# Nanobody mutations against an Activator of Hsp90 ATPase-like protein from Cellulomonas

Target sequence: MPAKPTVPVARRTVVEVDVAAPAATVWAHVREPHLIRRWFGWDSPGLDAEIRQIFVDLPAVGQHEDGTRTLTWPHGHDVLAVHPGGEGPTRVAVTRASHDGLSSYDGVFDPVDEGWITFLHQLRFALEVHPGEDRVSLVSTGMDAGGRDDPLLFRAGLHGVRGTPVGSHVEATRPDGSRVGGTLVLRSEHQIGIHLHGIAESLLVLVEEPAARRPPHGVVDAYLSTYGLDDAMLAEARRRWAGWWGAA

Starting nanobody, numbered sequentially: QVKLEESGGGSVQTGGSLRLTCAASGRTEDINAMGWFRQAPGKEREFVSGILFGWGLTGYADSVKGRFTISRDNAKNTVDLQMNSLKPEDTAIYYCAASLGGFGYMSASGYDYWGQGTQVTVSS

The two are predicted to dock like this:
């Protein structure tokens, strides 16, 4: 099928991360399914098939004279670019077409943007903190954010994190009374990312959908990326995870 | 909010065909994927087929590939599942699902809204 010329649309940067890893290593982690699994999405029966489809089958691969490598998805809407840093960090960026004229965009929340923001921060964490290790993820999605008198994040011991600068120490007192410390590593309009420090270093990402999109209170999705846990430690992590978001 | 309604289920002999339809109503402009899942007695709900709207992707479980076809009517927010060459192993309750998320369309956890389900029974 011959492609009809299209008028270029304005582009926007959705997310950029600097990754302390060589560009070739970063590139392998956006091309090889077993490496993509260390950061993209969350564990589910469909994840491996979705990874192959999205990262292997669908995108056009590009190489540019400055050493930048790209994945371009159909119609040029999403572009993931890996920019070599020489002796400095590798930059990974996702750009997407402008929201101008898109009736499906509500002006507040774009779930594909939020996915890319989450996933690129997970990519950086995987490569900087757990190079060479496979991920096991824990997920709680669709959680009611709670009303003014009973916010979910307050019950989770996380209500004060929004006011904390990136790089600062944070602590949560979970519903079972246990405490976990961390460093805030991501804060955006809809997301909070915390590098949790404990027996194993893990990444907690919270994505908040506003009430206008998900009445009456909005929705929180929570993702935990864990690495290197043996079976006993993983069983304990799953138990604490379930207790973290459930009614106490 | 989104409401989903399945139709087209029923009983058929091995080798027969059925066509399931799912109609979405409510705040359908936010839907980014629709799909079909099924659950046989005593088994976990499993992915059958899905369409991711923005990327134009369709996916199929290996067990149905080549026999089932998912299609979307872009104007009506409906998806159909044409099921050919049906086998007794296809007997299940079939659920339509819709996702407001950007990713995860081949996984139950990626879906936000679920229909009530429609029974498909394939006799030998």
């Amino acid at each position: 099928m011959p492609a009809k010329p299209t008028v270029p649309v304005a582009r926007r940067t959705v997310v950029e991360v600097d990754v302390a890893a060589p560009a070739a290593t970063v590139w392998a982690h956006v091309r090889e399914p077993h490496l993509i699994r260390r950061w993209f999405g969350w564990d589910s029966p469909g994840l491996d098939a979705e990874i192959r489809q999205i990262f292997v089958d669908l995108p056009a691969v590009g190489q540019h004279e400055d050493g930048t490598r790209t994945l371009t998805w159909p119609h040029g809407h999403d572009v993931l670019a890996v920019h070599p840093g020489g002796e400095g960090p590798t930059r990974v960026a996702v750009t997407r077409a402008s929201h101008d004229g898109l009736s499906s965009y509500d002006g507040v929340f774009d779930p594909v943007d939020e996915g890319w923001i989450t996933f690129l921060h997970q990519l950086r964490f995987a490569l900087e903190v757990h190079p060479g290790e496979d991920r096991v993820s824990l997920v709680s999605t669709g959680m009611d954010a709670g009303g003014r008198d009973d916010p979910l994040l307050f019950r989770a011991g996380l209500h004060g994190v929004r006011g904390t600068p990136v790089g600062s120490h944070v602590e949560a007192t979970r519903p079972d009374g246990s405490r976990v410390g961390g460093t805030l590593v991501l804060r955006s309009e809809h997301q909070i990312g915390i590098h949790l420090h404990g027996i194993a270093e893990s990444l907690l990402v919270l994505v908040e959908e506003p009430a206008a999109r998900r009445p009456p209170h909005g929705v929180v999705d929570a993702y935990l990326s864990t690495y290197g846990l043996d079976d006993a430690m993983l069983a304990e992590a799953r138990r604490r995870w379930a207790g973290w978001w459930g009614a106490a | 909010q989104v409401k989903l309604e399945e139709s087209g289920g029923g009983s058929v002999q091995t080798g027969g065909s059925l066509r399931l339809t799912c109609a979405a109503s409510g705040r359908t402009e936010d839907i980014n994927a629709m799909g079909w899942f099924r659950q046989a007695p005593g088994k976990e709900r499993e992915f059958v087929s899905g369409i991711l709207f923005g990327w134009g992707l369709t996916g199929y479980a290996d067990s149905v590939k080549g026999r089932f076809t998912i299609s979307r009517d872009n104007a009506k927010n409906t998806v159909d599942l044409q099921m050919n060459s049906l086998k007794p192993e296809d007997t299940a309750i079939y659920y339509c699902a819709a996702s407001l998320g950007g990713f995860g369309y081949m996984s139950a956890s990626g879906y936000d809204y679920w229909g009530q389900g429609t029974q498909v029974t394939v006799s030998s």

All structures and changes in binding described here come from computation, not experiment.

## F103L and Y105E

In the binder's CDR3, Phe103 nestles among the target's Phe40, Ile54, Val112, Gly115, Trp116 and Phe119, while Tyr105 lies against Glu50 and hydrogen-bonds to Gln53. What happens when both rings are replaced?

Prediction: Binding weakens greatly, and the starting nanobody remains the working design. The mutant cannot be placed reliably. Leucine may underfill the hydrophobic pocket, and glutamate may repel the target's Glu50.

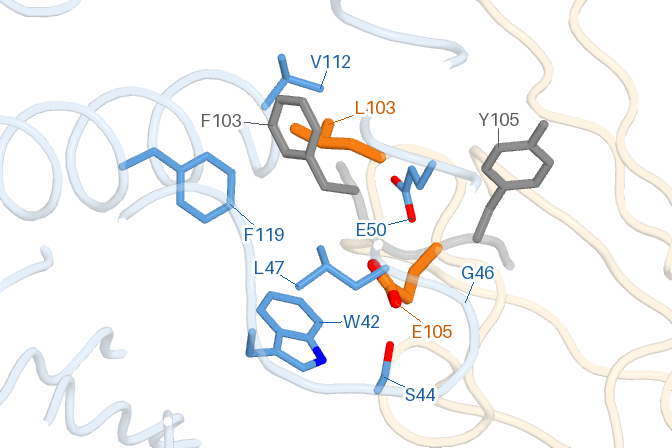
F103L and Y105E laid onto the earlier pose near the target's Glu50, Val112 and Phe119, with old side chains gray, new ones orange and target residues blue. In every panel, a dashed line is a polar contact in that particular model; the discussion ignores those that don't recur across predictions.

## G59Q and F103I

Gly59 in CDR2 only grazes the target's Gln53, and Phe103 occupies the hydrophobic pocket. How do glutamine and isoleucine fare?

Prediction: This pair is expected to weaken binding sharply. No dependable pose emerges, so the cause is uncertain, though branched isoleucine may be a poor substitute for a flat ring.

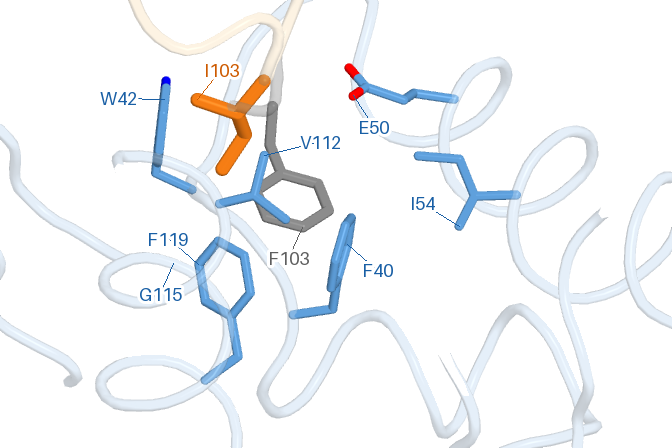
F103I laid onto the earlier pose, among the target's Phe40, Ile54, Val112 and Phe119.

## L100K and F103L

Leu100 in CDR3 rests against the target's Arg214 and makes a backbone hydrogen bond to Arg213. What follows from lysine here, with leucine replacing Phe103 in the pocket?

Prediction: Much weaker binding is predicted, again without a trustworthy pose. The loss of the ring is a recurring suspect, but a lysine near the target's arginines could also hurt.

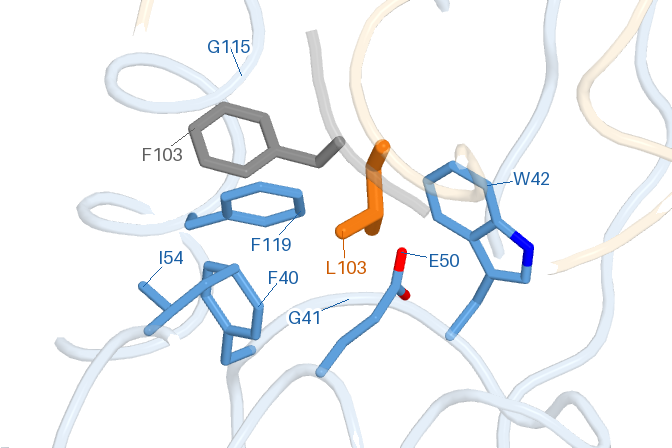
F103L beside the target's Phe40, Ile54 and Phe119.

## G102W and M106I

In CDR3, Gly102 brushes the target's Pro111 and Val112, and Met106 covers Gly46 and Ala49. What do tryptophan and isoleucine do?

Prediction: The mutations are predicted to weaken binding greatly. Trp102 reaches the target's Phe40, Val112, Trp116 and Phe119, and Ile106 adds contact with Glu50. However, the binder's Phe103 loses Val112 and Trp116, and its Thr58 loses a backbone hydrogen bond to Gln53. The new ring probably competes with Phe103 for the pocket.

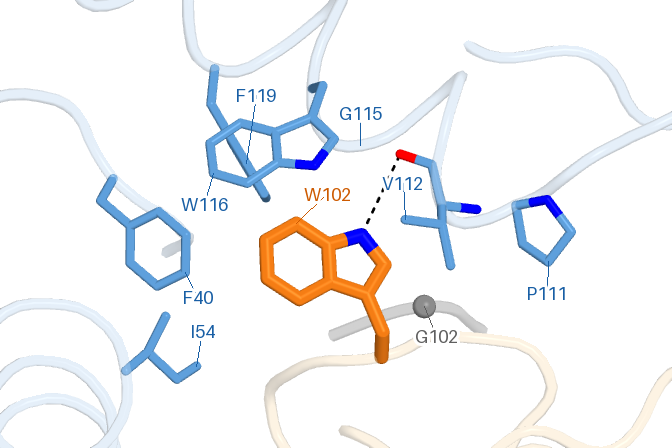
G102W with the target's Phe40, Val112, Trp116 and Phe119.

## G54A and G110K

Gly54 in CDR2 has no lasting target contact, and Gly110 in CDR3 skims the target's Trp42. What comes of giving both side chains?

Prediction: The pair is predicted to strengthen binding, and this mutant becomes the working design. Lys110 lies along Trp42 and hydrogen-bonds to the target's Tyr223, while Ala54 just reaches Val112. Lysine's long hydrocarbon stem and charged tip suit aromatic neighbours, although either mutation could supply the gain.

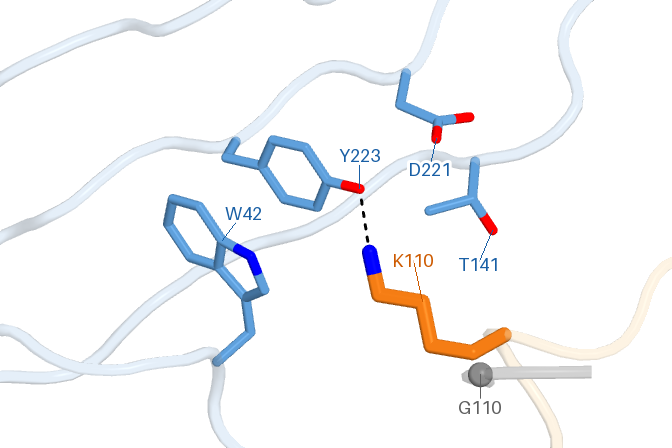
G110K with the target's Trp42 and Tyr223.

## G101F and Y113S

In CDR3, Gly101 makes slight contact with the target's Pro111, as Tyr113 does with Arg214. How does adding one ring and removing another affect binding?

Prediction: Computed binding weakens. Phe101 meets the target's Trp42, Pro111, Glu114 and Gly115, while Ser113 makes no steady contact. The binder's Phe103 loses Trp116, and the hydrogen bonds from its Arg27 to Ala212 and its Lys110 to Tyr223 disappear. The added bulk may unsettle neighbouring contacts.

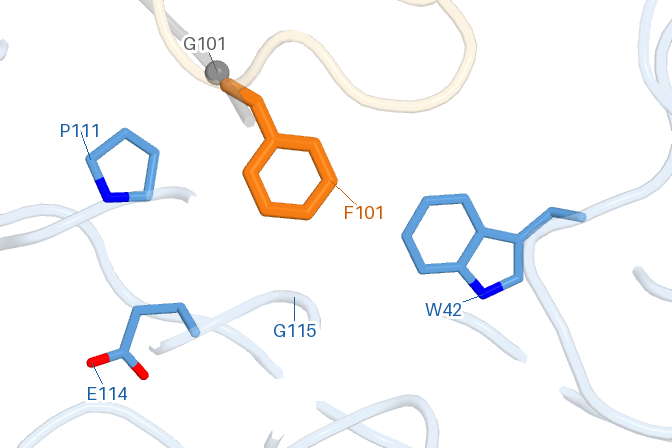
G101F with the target's Trp42, Pro111, Glu114 and Gly115.

## Y105P and K110S

The binder's Tyr105 hydrogen-bonds to Gln53, and its Lys110 engages Trp42 and Tyr223. What do proline and serine offer instead?

Prediction: A large weakening is predicted, with no reliable pose. Both replacements are probably too short to keep those interactions, and proline may also distort CDR3.

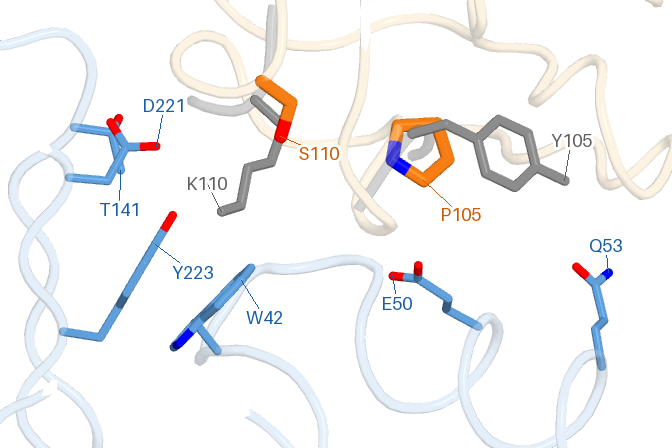
K110S and Y105P near the target's Trp42, Tyr223, Glu50 and Gln53.

## M106F and K110A

The binder's Met106 sits against Ala49, and its Lys110 spans Trp42 and Tyr223. What if the first grows and the second shrinks?

Prediction: Binding is expected to weaken substantially. Phe106 spreads over the target's Gly46, Ala49, Glu50 and Gln53, but Ala110 loses hold of the target. Losing lysine's interactions is a plausible cause, though phenylalanine may also fit the helix surface poorly.

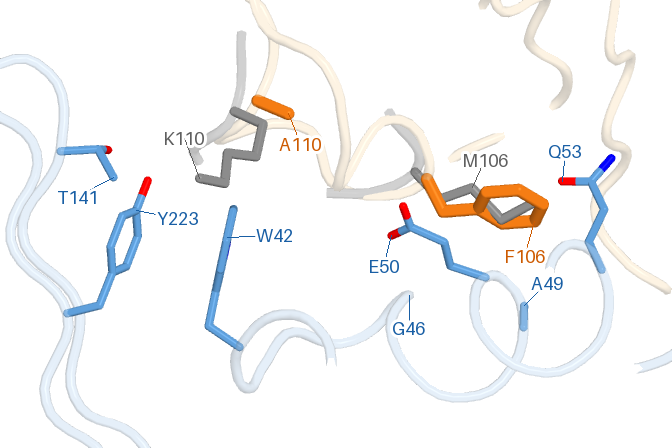
M106F and K110A with the target's Ala49, Glu50, Trp42 and Tyr223.

## N32S and G101D

Asn32 in CDR1 lightly touches the target's Pro111 and Val112, and Gly101 grazes Pro111. What is the effect of serine and aspartate?

Prediction: Predicted binding is essentially unchanged, and the working design stays. Ser32 remains peripheral, while Asp101 comes close to the target's Glu209 and Asp221. These like charges should repel, so the contacts do not readily explain the neutral result.

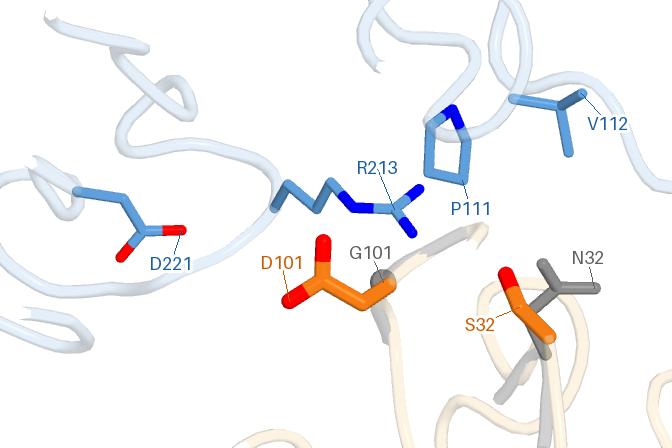
G101D and N32S near the target's Pro111, Arg213 and Asp221.

## N32A and F103A

The binder's Asn32 lies at the edge of the interface by Pro111 and Val112, while its Phe103 fills the pocket. What happens when both become alanine?

Prediction: The modelled binding becomes far weaker, and the pose is uncertain. Because position 32 contributes little contact, an emptied pocket is the likelier cause.

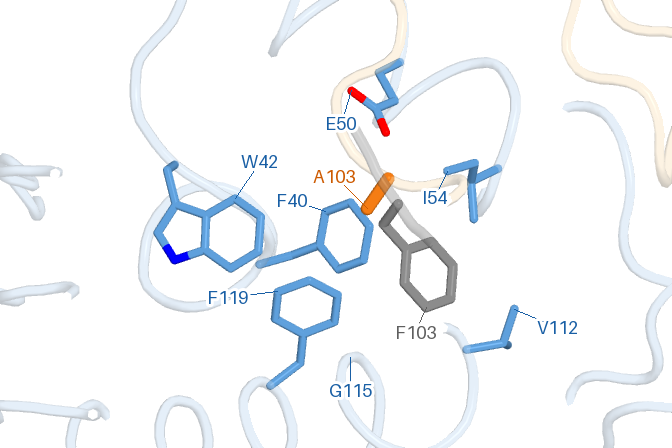
F103A among the target's Phe40, Ile54, Val112 and Phe119.

## S107Q and D112W

In CDR3, Ser107 brushes the target's Ser44, and Asp112 forms a salt bridge with Arg214. How do larger, uncharged side chains compare?

Prediction: They are predicted to weaken binding severely. Gln107 hydrogen-bonds to Ser44, and Trp112 lies against the target's Gly142, Arg214 and Val219. The salt bridge is gone, as is the hydrogen bond from the binder's Arg27 to Ala212. The extra contact apparently cannot replace these polar links.

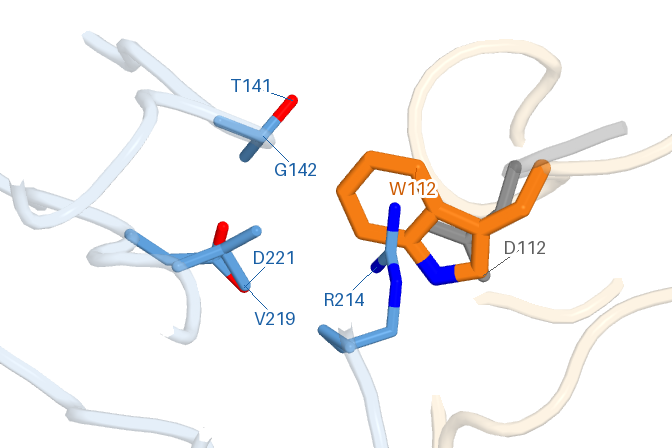
D112W with the target's Gly142, Arg214 and Val219.

## W55Y and S109R

Trp55 in CDR2 contacts the target's Ile54, Trp73, Asp78 and Trp116, and Ser109 in CDR3 makes a backbone hydrogen bond to Thr141. What changes with tyrosine and arginine?

Prediction: Binding is predicted to strengthen, and both mutations join the working design. Tyr55 sits against the target's Leu58, Trp73, Asp78 and Val112 and hydrogen-bonds to Asp78 and Trp116. Arg109 keeps the Thr141 bond, touches Val139 and bonds to the backbone of Asp43. A ring with a hydroxyl seems suited to this partly polar site, but arginine may share the credit.

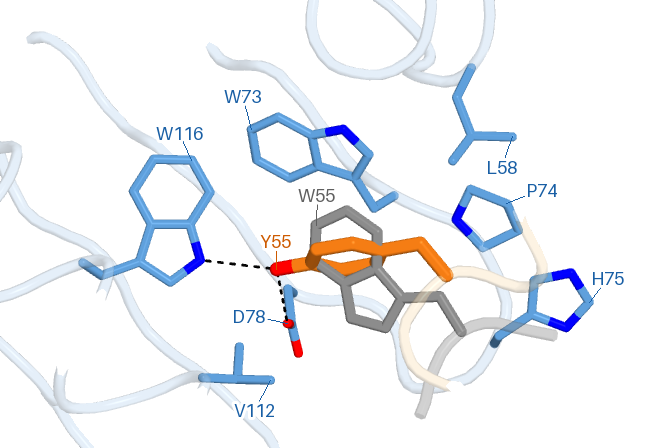
W55Y with the target's Leu58, Trp73, Asp78 and Trp116.

## L57T and F103M

Leu57 in CDR2 covers the target's Gln53, Ile54 and Leu58, and Phe103 holds the pocket. Where do threonine and methionine leave binding?

Prediction: Weaker binding is expected. Thr57 keeps only Leu58, and Met103 retains Phe40, Trp116 and Phe119 but loses Ile54, Val112 and Gly115. Reduced hydrophobic contact at either position could be responsible.

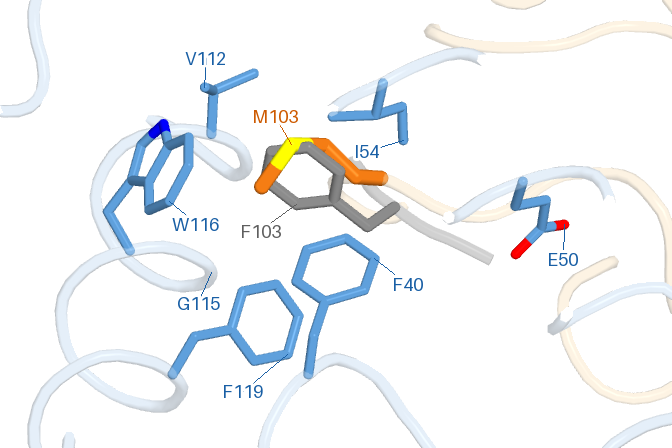
F103M among the target's Phe40, Trp116 and Phe119.

## Y105F

The binder's Tyr105 rests on Glu50 and hydrogen-bonds to Gln53. What is the effect of removing just its hydroxyl?

Prediction: This mutation is predicted to weaken binding. Phe105 still rests on Glu50, but the bond to Gln53 is lost. With nothing else mutated, this is good evidence that the hydroxyl matters.

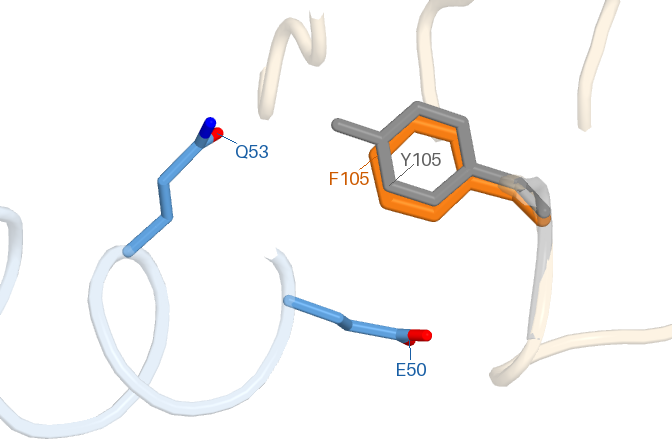
Y105F with the target's Glu50 and Gln53.

## G59Y

The binder's Gly59 is only just in contact with Gln53. What does a tyrosine do there?

Prediction: Computed binding weakens dramatically, even though Tyr59 settles against the target's Ala49 and Gln53. The contacts do not explain the loss. The earlier mutant with glutamine here also fared badly, so this position may need glycine's small size or flexibility.

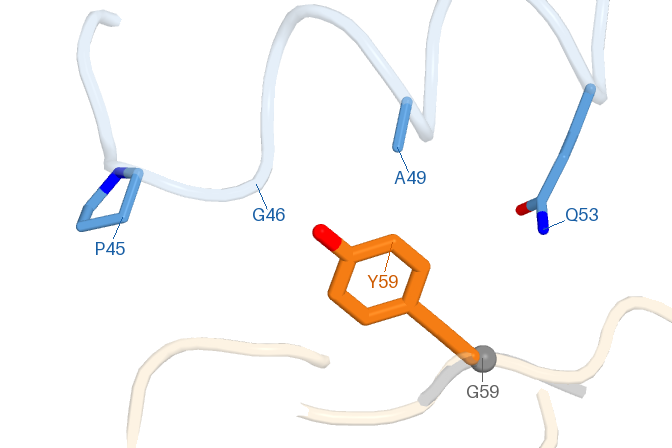
G59Y with the target's Ala49 and Gln53.

## G101K

The binder's Gly101 still only grazes Pro111. How does lysine behave here?

Prediction: Lysine is predicted to strengthen binding and enters the working design. It forms salt bridges with the target's Glu209 and Asp221, which probably outweigh its closeness to Arg214 and the lost contact between the binder's Arg109 and Val139. This acidic patch appears to reward a positive charge, although the mutant with aspartate here showed no clear penalty.

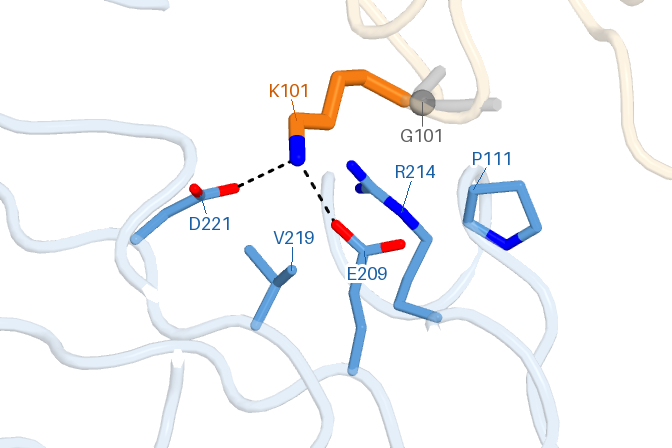
G101K with the target's Glu209, Asp221 and Arg214.

## L100A and Y105L

The binder's Leu100 leans on Arg213 and bonds to it through the backbone, while its Tyr105 engages Glu50 and Gln53. What results from shortening both?

Prediction: A steep weakening of binding is predicted. Ala100 loses its hold on Arg213, and Leu105 scarcely reaches Glu50 and has no bond to Gln53. The binder's Asp30 also stops resting against Arg213. Loosening both sites likely explains the drop.

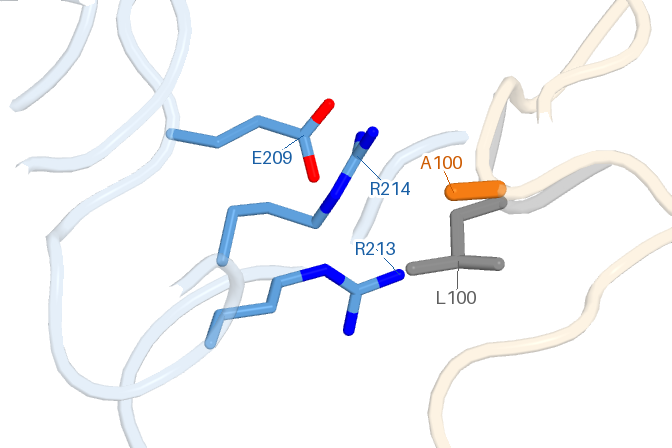
L100A near the target's Glu209, Arg213 and Arg214.

## The final design

The best design carries G54A, W55Y, G101K, S109R and G110K. It is predicted to bind far more strongly than the starting nanobody, with a confidently modelled interface.

Final sequence: QVKLEESGGGSVQTGGSLRLTCAASGRTEDINAMGWFRQAPGKEREFVSGILFAYGLTGYADSVKGRFTISRDNAKNTVDLQMNSLKPEDTAIYYCAASLKGFGYMSARKYDYWGQGTQVTVSS

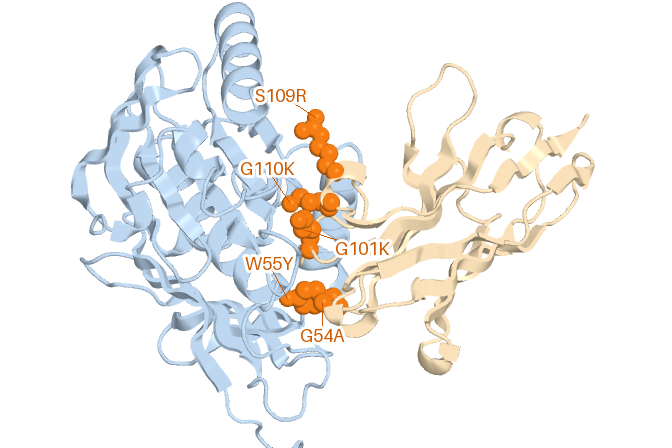
The final complex, with the target pale blue, the binder pale orange and side chains that differ from the start as orange spheres.

## What this target wants

The predictions favor phenylalanine at binder position 103, filling the pocket lined by the target's Phe40, Ile54, Val112, Trp116 and Phe119. Every replacement fared worse, although each came with a second mutation. They also favor tyrosines with hydrogen-bonding partners: Tyr105 with the target's Gln53, and Tyr55 with Asp78 and Trp116.

Around this core, the favored binder has Lys101 facing Glu209 and Asp221, Lys110 along Trp42 and Tyr223, and Asp112 paired with Arg214. Its Leu57 and Met106 cover the target's helical surface, and its Leu100 rests against Arg213. Ala54 and Arg109 arrived in favorable pairs, so their individual value is unknown.

The predictions argue against enlarging the binder's Gly59, placing bulky rings at 101 or 102, shortening Lys110, or removing the hydroxyl of Tyr105. Extra contact alone is a poor guide, since several mutants touch more of the target yet are predicted to bind more weakly.